# Minibinder variants against a bacterial YafQ family toxin

This site asks a binder to satisfy three kinds of chemistry at once: the hydrogen-bonding backbone of an exposed strand edge, an adjoining hydrophobic patch, and flanking helices that carry basic side chains on one and acidic side chains on the other. The target is a YafQ family toxin from a bacterial type II toxin-antitoxin system.

Target sequence: MREIAYTKRFRQDYKRIKKRGWDVQRLETVVDALARGQPLPPKARPHKLSGNFKEAWDLHLAGDWIQIYEISQDLLILRRTGTHADLFQN

Starting 67-residue minibinder: QYRLRRERDAKGRNALVVTIVQRGLERPLSPFELAVRAINYVDYAMPAEAAALPADDNTIVVKSHIQ

Predicted structure:
């Protein structure tokens, strides 16, 4: 099972989606599967980010809600979560 | 139940390590539950340190110990 870490930005993002009343169990399901090395739901469709992000991925939780993470053999880093607008229109 | 220490990662960046000691629980906390507990602890117990962390350079690493 991988260790888990998060960034300051993920913390801010998480608090924002909780305040919106979004179903955080969806996030829990994919985070636990990633940390445990278990299969993701088919709808998640993880996609590797291009450019300067080593081992960074994005996956879909519901509608326009995405999770950006880094993953290695021993570590899962939660970087960002929220809508495309939340993450890219700043 | 919580321990906090500062470390440097392999790239020389500052990191916070939150250790959660799980005791007397009917079941172990899941990885996501550990992350949420760590988020809440850092915000509550150490708000100045949480606010001072650079967004891009630091991670908060969550460890657990079951007793």
């Amino acid at each position: 099972m991988r260790e888990i870490a998060y960034t300051k930005r993920f913390r801010q993002d998480y608090k924002r989606i909780k305040k919106r009343g979004w179903d955080v169990q969806r996030l829990e399901t994919v985070v636990d599967a990633l940390a445990r090395g278990q299969p993701l739901p088919p709808k998640a469709r993880p996609h590797k980010l291009s450019g300067n992000f080593k081992e960074a991925w994005d996956l879909h939780l519901a509608g326009d809600w995405i999770q950006i993470y880094e993953i290695s053999q021993d570590l899962l880093i939660l970087r960002r979560t929220g809508t495309h607008a939340d993450l890219f229109q700043n | 139940q919580y321990r906090l220490r500062r470390e440097r990662d392999a790239k020389g960046r500052n990191a916070l390590v939150v250790t959660i000691v799980q005791r007397g629980l009917e079941r172990p906390l899941s990885p996501f539950e550990l992350a949420v507990r760590a988020i809440n602890y850092v915000d509550y117990a150490m708000p100045a340190e949480a606010a001072a962390l650079p967004a891009d350079d630091n991670t908060i690493v969550v460890k657990s110990h079951i007793q």

The binder's first helix covers the hydrophobic patch, its third strand pairs with the target's strand edge, and its second helix and the following loop meet target Lys8 and Arg9. None of these binders was made or assayed, so all structures and binding effects are predictions. Each round changes the incumbent, the best binder so far, and is compared with it.

(1) Alanine 55 to tyrosine, in the loop after the second helix, is predicted to improve binding and is carried forward. The alanine rests against target Arg9, whereas the tyrosine only grazes Lys8. The benefit may be indirect: neighbouring binder Asp56 now lies against target Arg9 and forms backbone hydrogen bonds with Lys8 and Arg9.

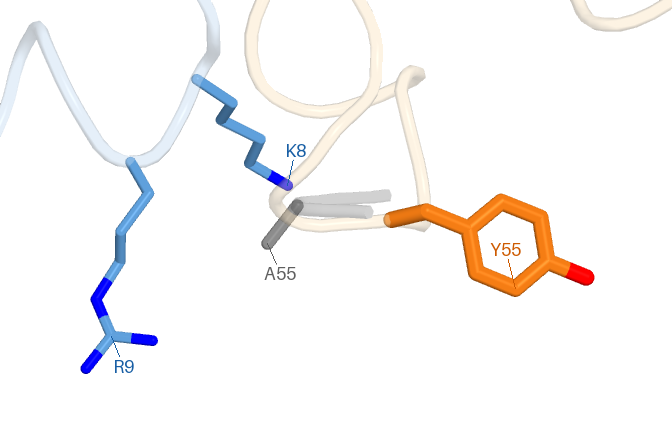
Alanine 55 to tyrosine near target Lys8 and Arg9, with the old side chain gray, the new one orange and target residues blue. The close-ups each come from a single predicted structure, whose polar contacts are dashed; the text follows the consensus of the predictions, so the two can differ.

(2) Alanine 50 to leucine in the second helix, with valine 61 to lysine in the third strand, outperforms the incumbent in silico, and both changes are kept. Leucine turns a marginal contact into packing against target Lys8 and Arg11, whose long carbon stems suit a nonpolar partner, and its backbone hydrogen-bonds to Lys8. The new lysine loosens contact with target Ala5. Neither change is assessed alone.

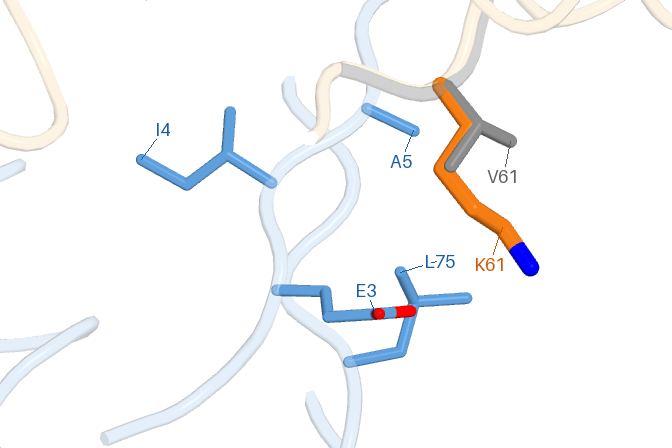
Valine 61 to lysine, beside target Glu3, Ile4, Ala5 and Leu75.

(3) Asparagine 58 to aspartate leaves predicted binding essentially unchanged, and the incumbent stays. Both residues hydrogen-bond to target Lys8 backbone to backbone, which may explain why this loop position tolerates the added charge.

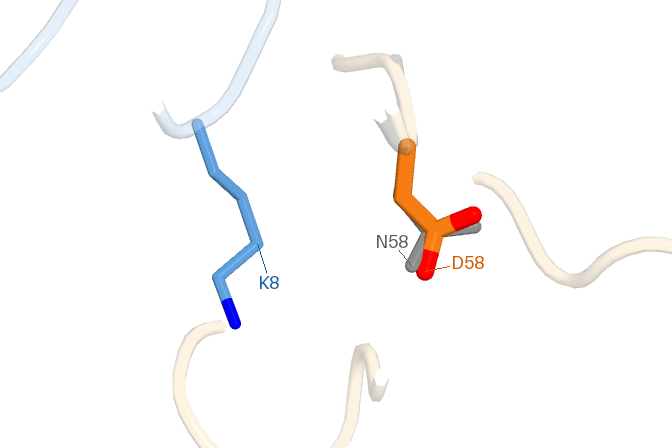
Asparagine 58 to aspartate, beside target Lys8.

(4) Isoleucine 60 to proline, in the third strand, is predicted to impair binding severely. Packing and a backbone hydrogen bond with target Tyr6 persist, but binder Leu50 loses its hold on target Lys8. Proline lacks an amide hydrogen and restricts the backbone, so it plausibly distorts the paired strand.

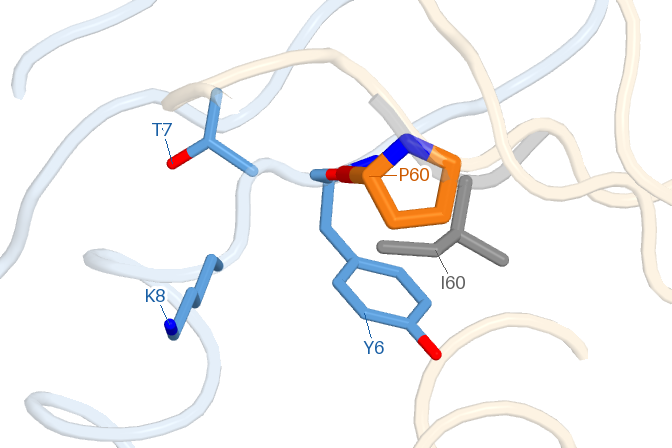
Isoleucine 60 to proline, with target Tyr6, Thr7 and Lys8.

(5) A variant combining lysine 11 to glutamine, aspartate 43 to tryptophan and threonine 59 to methionine underperforms in silico. Loop position 11 has no stable target contact either way, and methionine adds packing against target Ala5 and Ile77. Tryptophan, in the first helix, lies against target Arg11 and Lys15 but forfeits the aspartate's salt bridges to both, a likely cost.

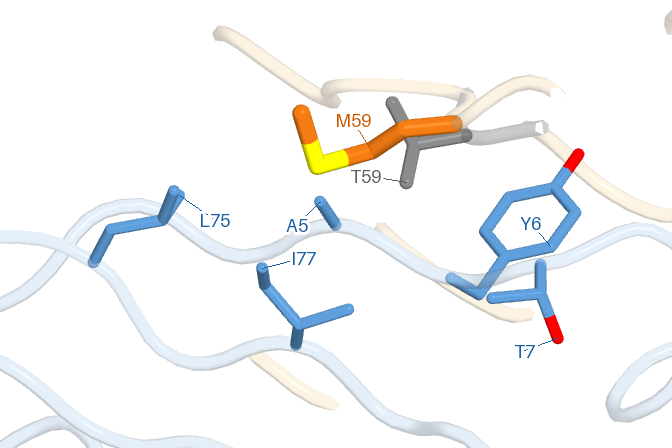
Threonine 59 to methionine, with target Ala5, Tyr6, Thr7, Leu75 and Ile77.

(6) Serine 30 to asparagine and threonine 59 to histidine together underperform by a wide margin in silico. Just before the first helix, serine hydrogen-bonds to target Glu28 and Asp32, while asparagine holds only Glu28. Histidine settles against target Ala5, Thr7 and Ile77, but binder Asp56 loses its backbone bonds to the target. These losses may outweigh the added packing.

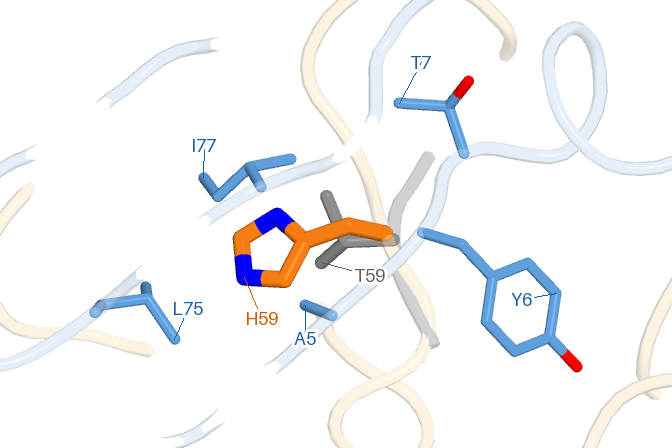
Threonine 59 to histidine, near target Ala5, Thr7 and Ile77.

(7) Glutamate 33 to histidine, valine 42 to aspartate and valine 62 to isoleucine are jointly predicted to impair binding greatly. Two look helpful locally: histidine replaces a like-charge approach to target Glu28 with a hydrogen bond, and isoleucine adds contact with target Ile4. The aspartate, in the first helix, meets target Arg11 without a salt bridge. An uncompensated charge at a formerly nonpolar position is one possible cause.

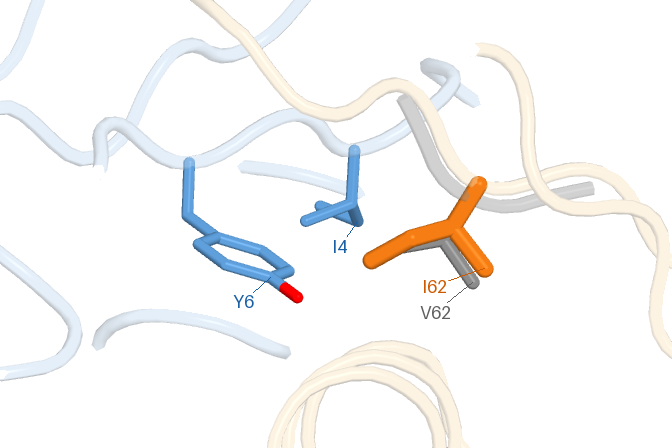
Valine 62 to isoleucine, beside target Ile4 and Tyr6.

(8) With isoleucine 39 to methionine, the design falls far below the incumbent in silico. This first-helix residue keeps its contacts with target Tyr6, Phe10 and Arg11 and extends to Tyr14, yet binder Leu50, Leu53 and Asp56 all lose contacts. The longer, more flexible chain may disturb how the neighbouring segment sits.

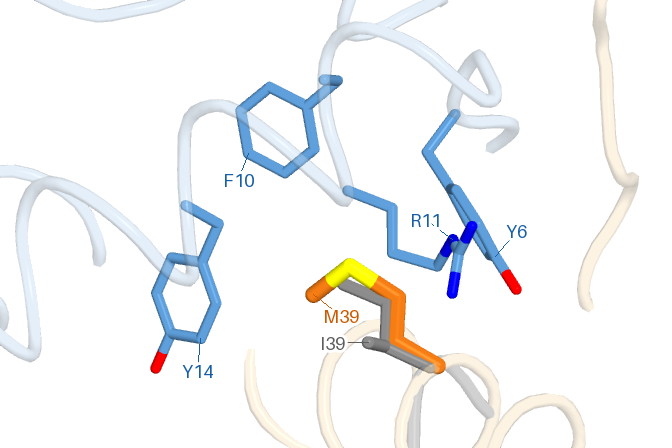
Isoleucine 39 to methionine, among target Tyr6, Phe10, Arg11 and Tyr14.

(9) Alanine 35 to glycine, paired with isoleucine 60 to valine, underperforms heavily in silico. Glycine gives up a faint contact with target Ile4 and may destabilize the first helix. Valine retains the backbone bond to target Tyr6, but its packing shifts from Tyr6 to Arg11. The two effects cannot be separated here.

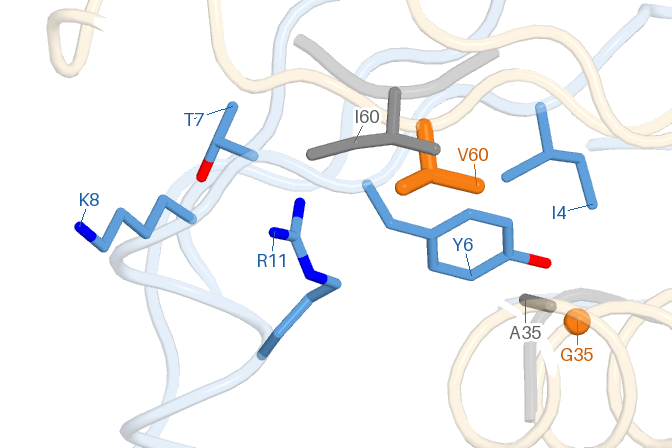
Isoleucine 60 to valine and alanine 35 to glycine, near target Ile4, Tyr6 and Arg11.

(10) Alanine 35 to tryptophan and aspartate 56 to tyrosine are predicted to impair binding sharply. Tryptophan reaches target Ile4, Phe10, Tyr14 and Leu27, but binder Phe32 loses contact with target Tyr14 and Val31, suggesting that the rings compete for space. In the loop, tyrosine forfeits the aspartate's backbone bonds and its salt bridge to target Arg9.

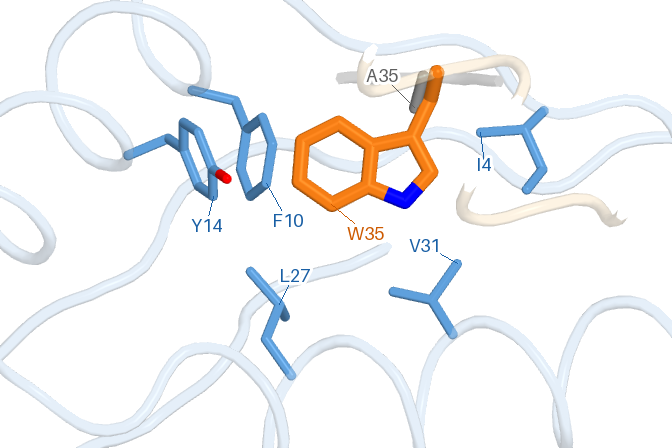
Alanine 35 to tryptophan, among target Ile4, Phe10, Tyr14, Leu27 and Val31.

(11) Valine 62 to phenylalanine strongly underperforms in silico. The ring touches target Ile4, Ala5 and Tyr6, but the backbone hydrogen bond to Ile4 disappears. Its bulk probably pries the paired strands apart at this point.

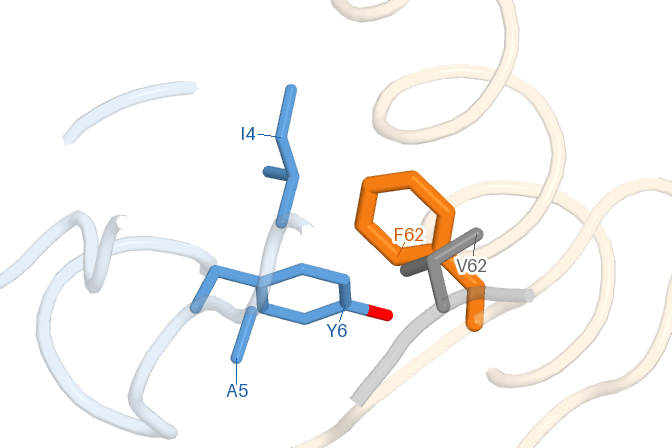
Valine 62 to phenylalanine, against target Ile4, Ala5 and Tyr6.

(12) Aspartate 56 to glutamate is predicted to impair binding. The charge and the backbone bonds to target Lys8 and Arg9 remain, but the salt bridge and packing with Arg9 are lost. One extra methylene apparently carries the carboxylate out of position.

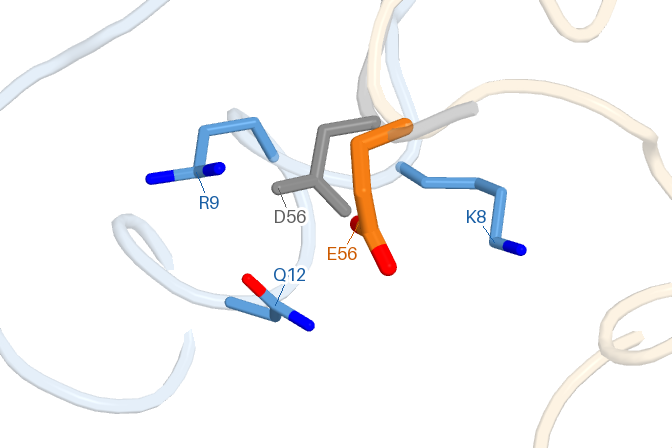
Aspartate 56 to glutamate, near target Lys8, Arg9 and Gln12.

(13) Alanine 38 to tryptophan, together with lysine 61 to tyrosine, gives a large predicted impairment of binding. Tyrosine gains packing against target Ala5. Position 38, however, loses its backbone bond to target Tyr6 and makes no lasting contact, and binder Ser30, Ile39 and Asp43 also shed contacts. The bulky indole may shift the first helix.

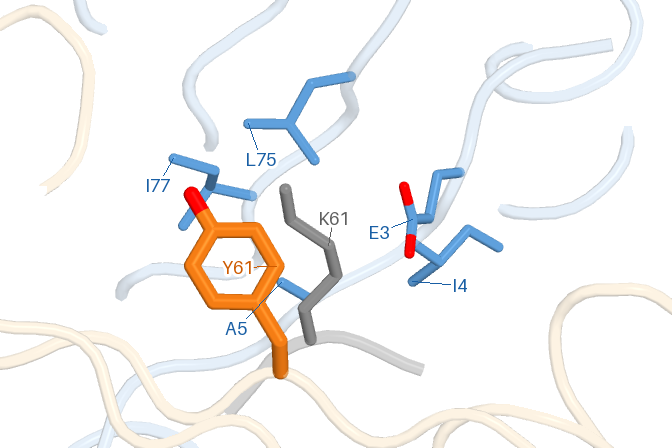
Lysine 61 to tyrosine, with target Glu3, Ile4, Ala5, Leu75 and Ile77.

(14) The pair serine 30 to histidine and lysine 63 to asparagine underperforms in silico. Histidine preserves the hydrogen bonds to target Glu28 and Asp32 and adds packing against both. Asparagine cannot maintain the third strand's salt bridge to target Glu3, and binder Asp56 and Asn58 lose backbone bonds to the target. Either loss could contribute.

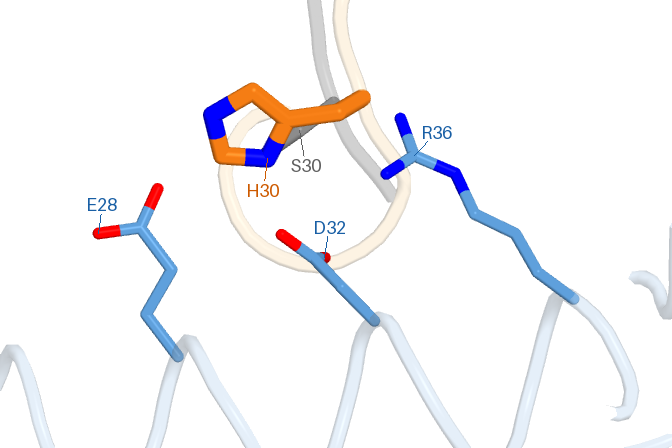
Serine 30 to histidine, beside target Glu28, Asp32 and Arg36.

(15) Leucine 50 to valine, leucine 53 to alanine and lysine 61 to valine are together predicted to impair binding severely. Position 61 touches the target only lightly before and after. The shorter side chains at 50 and 53 no longer press against target Lys8, and position 50 also releases target Arg11, so lost nonpolar cover is a reasonable explanation.

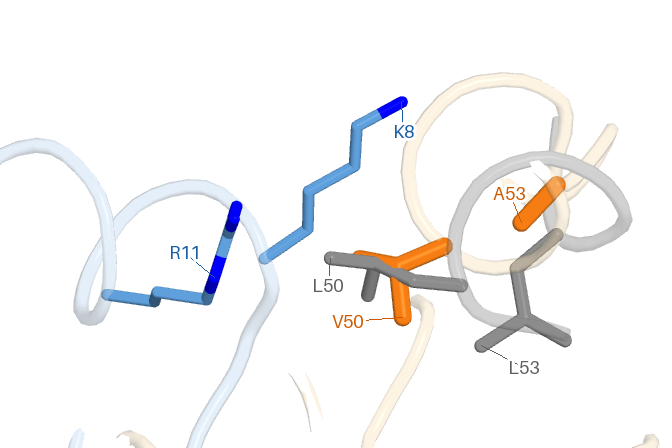
Leucine 50 to valine and leucine 53 to alanine, with target Lys8 and Arg11.

(16) A variant combining valine 42 to leucine, threonine 59 to tyrosine and isoleucine 60 to valine outperforms the incumbent in silico and replaces it. Where threonine only skims the target's sheet, tyrosine lies across its nonpolar Ala5, Leu75 and Ile77. Position 42 still just brushes target Tyr6, and position 60 keeps its backbone bond and packing there. Binder Arg13 also gains a salt bridge with target Glu70.

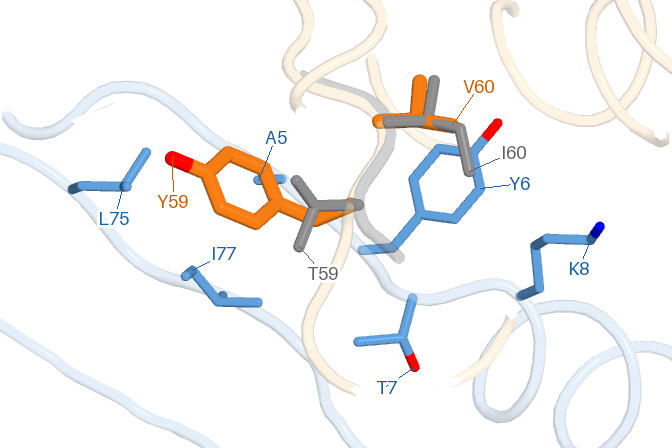
Threonine 59 to tyrosine and isoleucine 60 to valine, near target Ala5, Tyr6, Leu75 and Ile77.

(17) Phenylalanine 32 to isoleucine, alanine 38 to leucine and aspartate 43 to serine, all in the first helix, underperform by a large margin in silico. Isoleucine keeps contact with target Glu28 and Val31 but loses Tyr14 and Leu27. Serine gives up the salt bridges to target Arg11 and Lys15, and leucine adds no firm contact. Both packing and charge losses probably count.

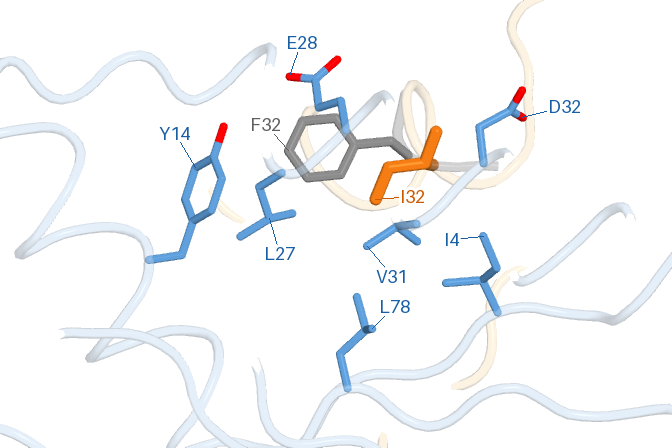
Phenylalanine 32 to isoleucine, among target Tyr14, Leu27, Glu28 and Val31.

(18) Tyrosine 59 to threonine is predicted to impair binding greatly. Packing against target Ala5, Leu75 and Ile77 is lost, as are salt bridges from binder Lys11 and Arg13 to target Glu70. This reversal isolates the tyrosine and supports it as a major contributor in round 16.

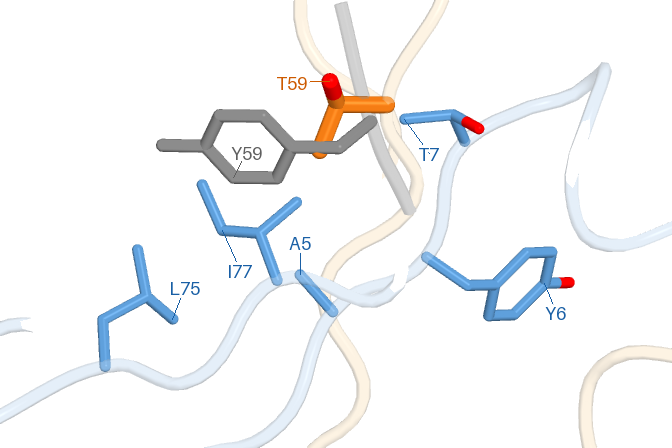
Tyrosine 59 to threonine, with target Ala5, Tyr6, Thr7, Leu75 and Ile77.

(19) Serine 30 to asparagine, with aspartate 43 to tyrosine, underperforms in silico. The hydrogen bond from position 30 moves from target Asp32 to Glu28, and the salt bridges to target Arg11 and Lys15 give way to glancing contacts. The result fits a preference for an acid at 43, although that position is never changed alone.

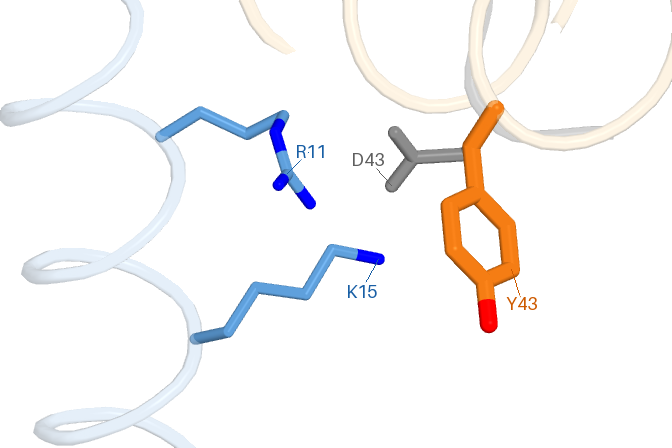
Aspartate 43 to tyrosine, beside target Arg11 and Lys15.

The best design overall is that of round 16, which far outperforms the start in silico and has a confidently predicted interface. It carries Tyr55 from round 1, Leu50 and Lys61 from round 2, and Leu42, Tyr59 and Val60 from round 16.

Final sequence: QYRLRRERDAKGRNALVVTIVQRGLERPLSPFELAVRAINYLDYAMPAELAALPYDDNYVKVKSHIQ

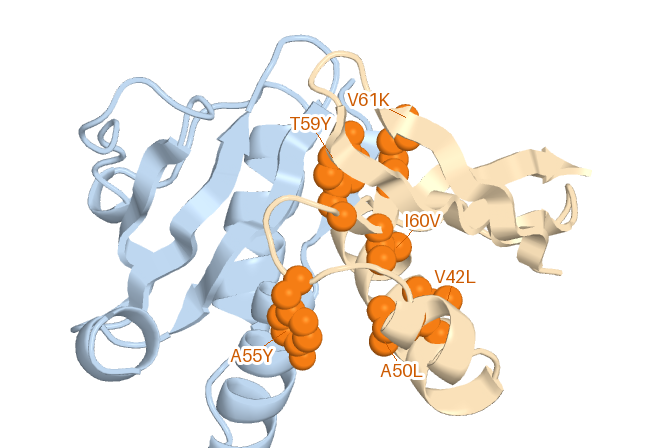
The final complex, with the target pale blue, the binder pale orange and side chains that differ from the start as orange spheres.

The predictions favor a binder whose third strand pairs with target Ile4 and Tyr6 through compact, branched residues at 60 and 62, while tyrosine at 59 covers target Ala5, Leu75 and Ile77. They also favor isoleucine at 39 against target Tyr6, and tyrosine at 55 followed by aspartate at 56 near target Lys8 and Arg9. Combined changes give less direct support to phenylalanine at 32 in the hydrophobic patch, leucines at 50 and 53 around target Lys8, serine at 30 by target Asp32, aspartate at 43 facing target Arg11 and Lys15, and lysine at 63 facing target Glu3.

The predictions disfavor proline at 60, phenylalanine at 62, methionine at 39 and glutamate at 56, and, less certainly, tryptophan at 35 or 38, glycine at 35 and an acid at 42. Added bulk is favored where it covers open nonpolar surface while leaving the strand pairing and the first helix in place.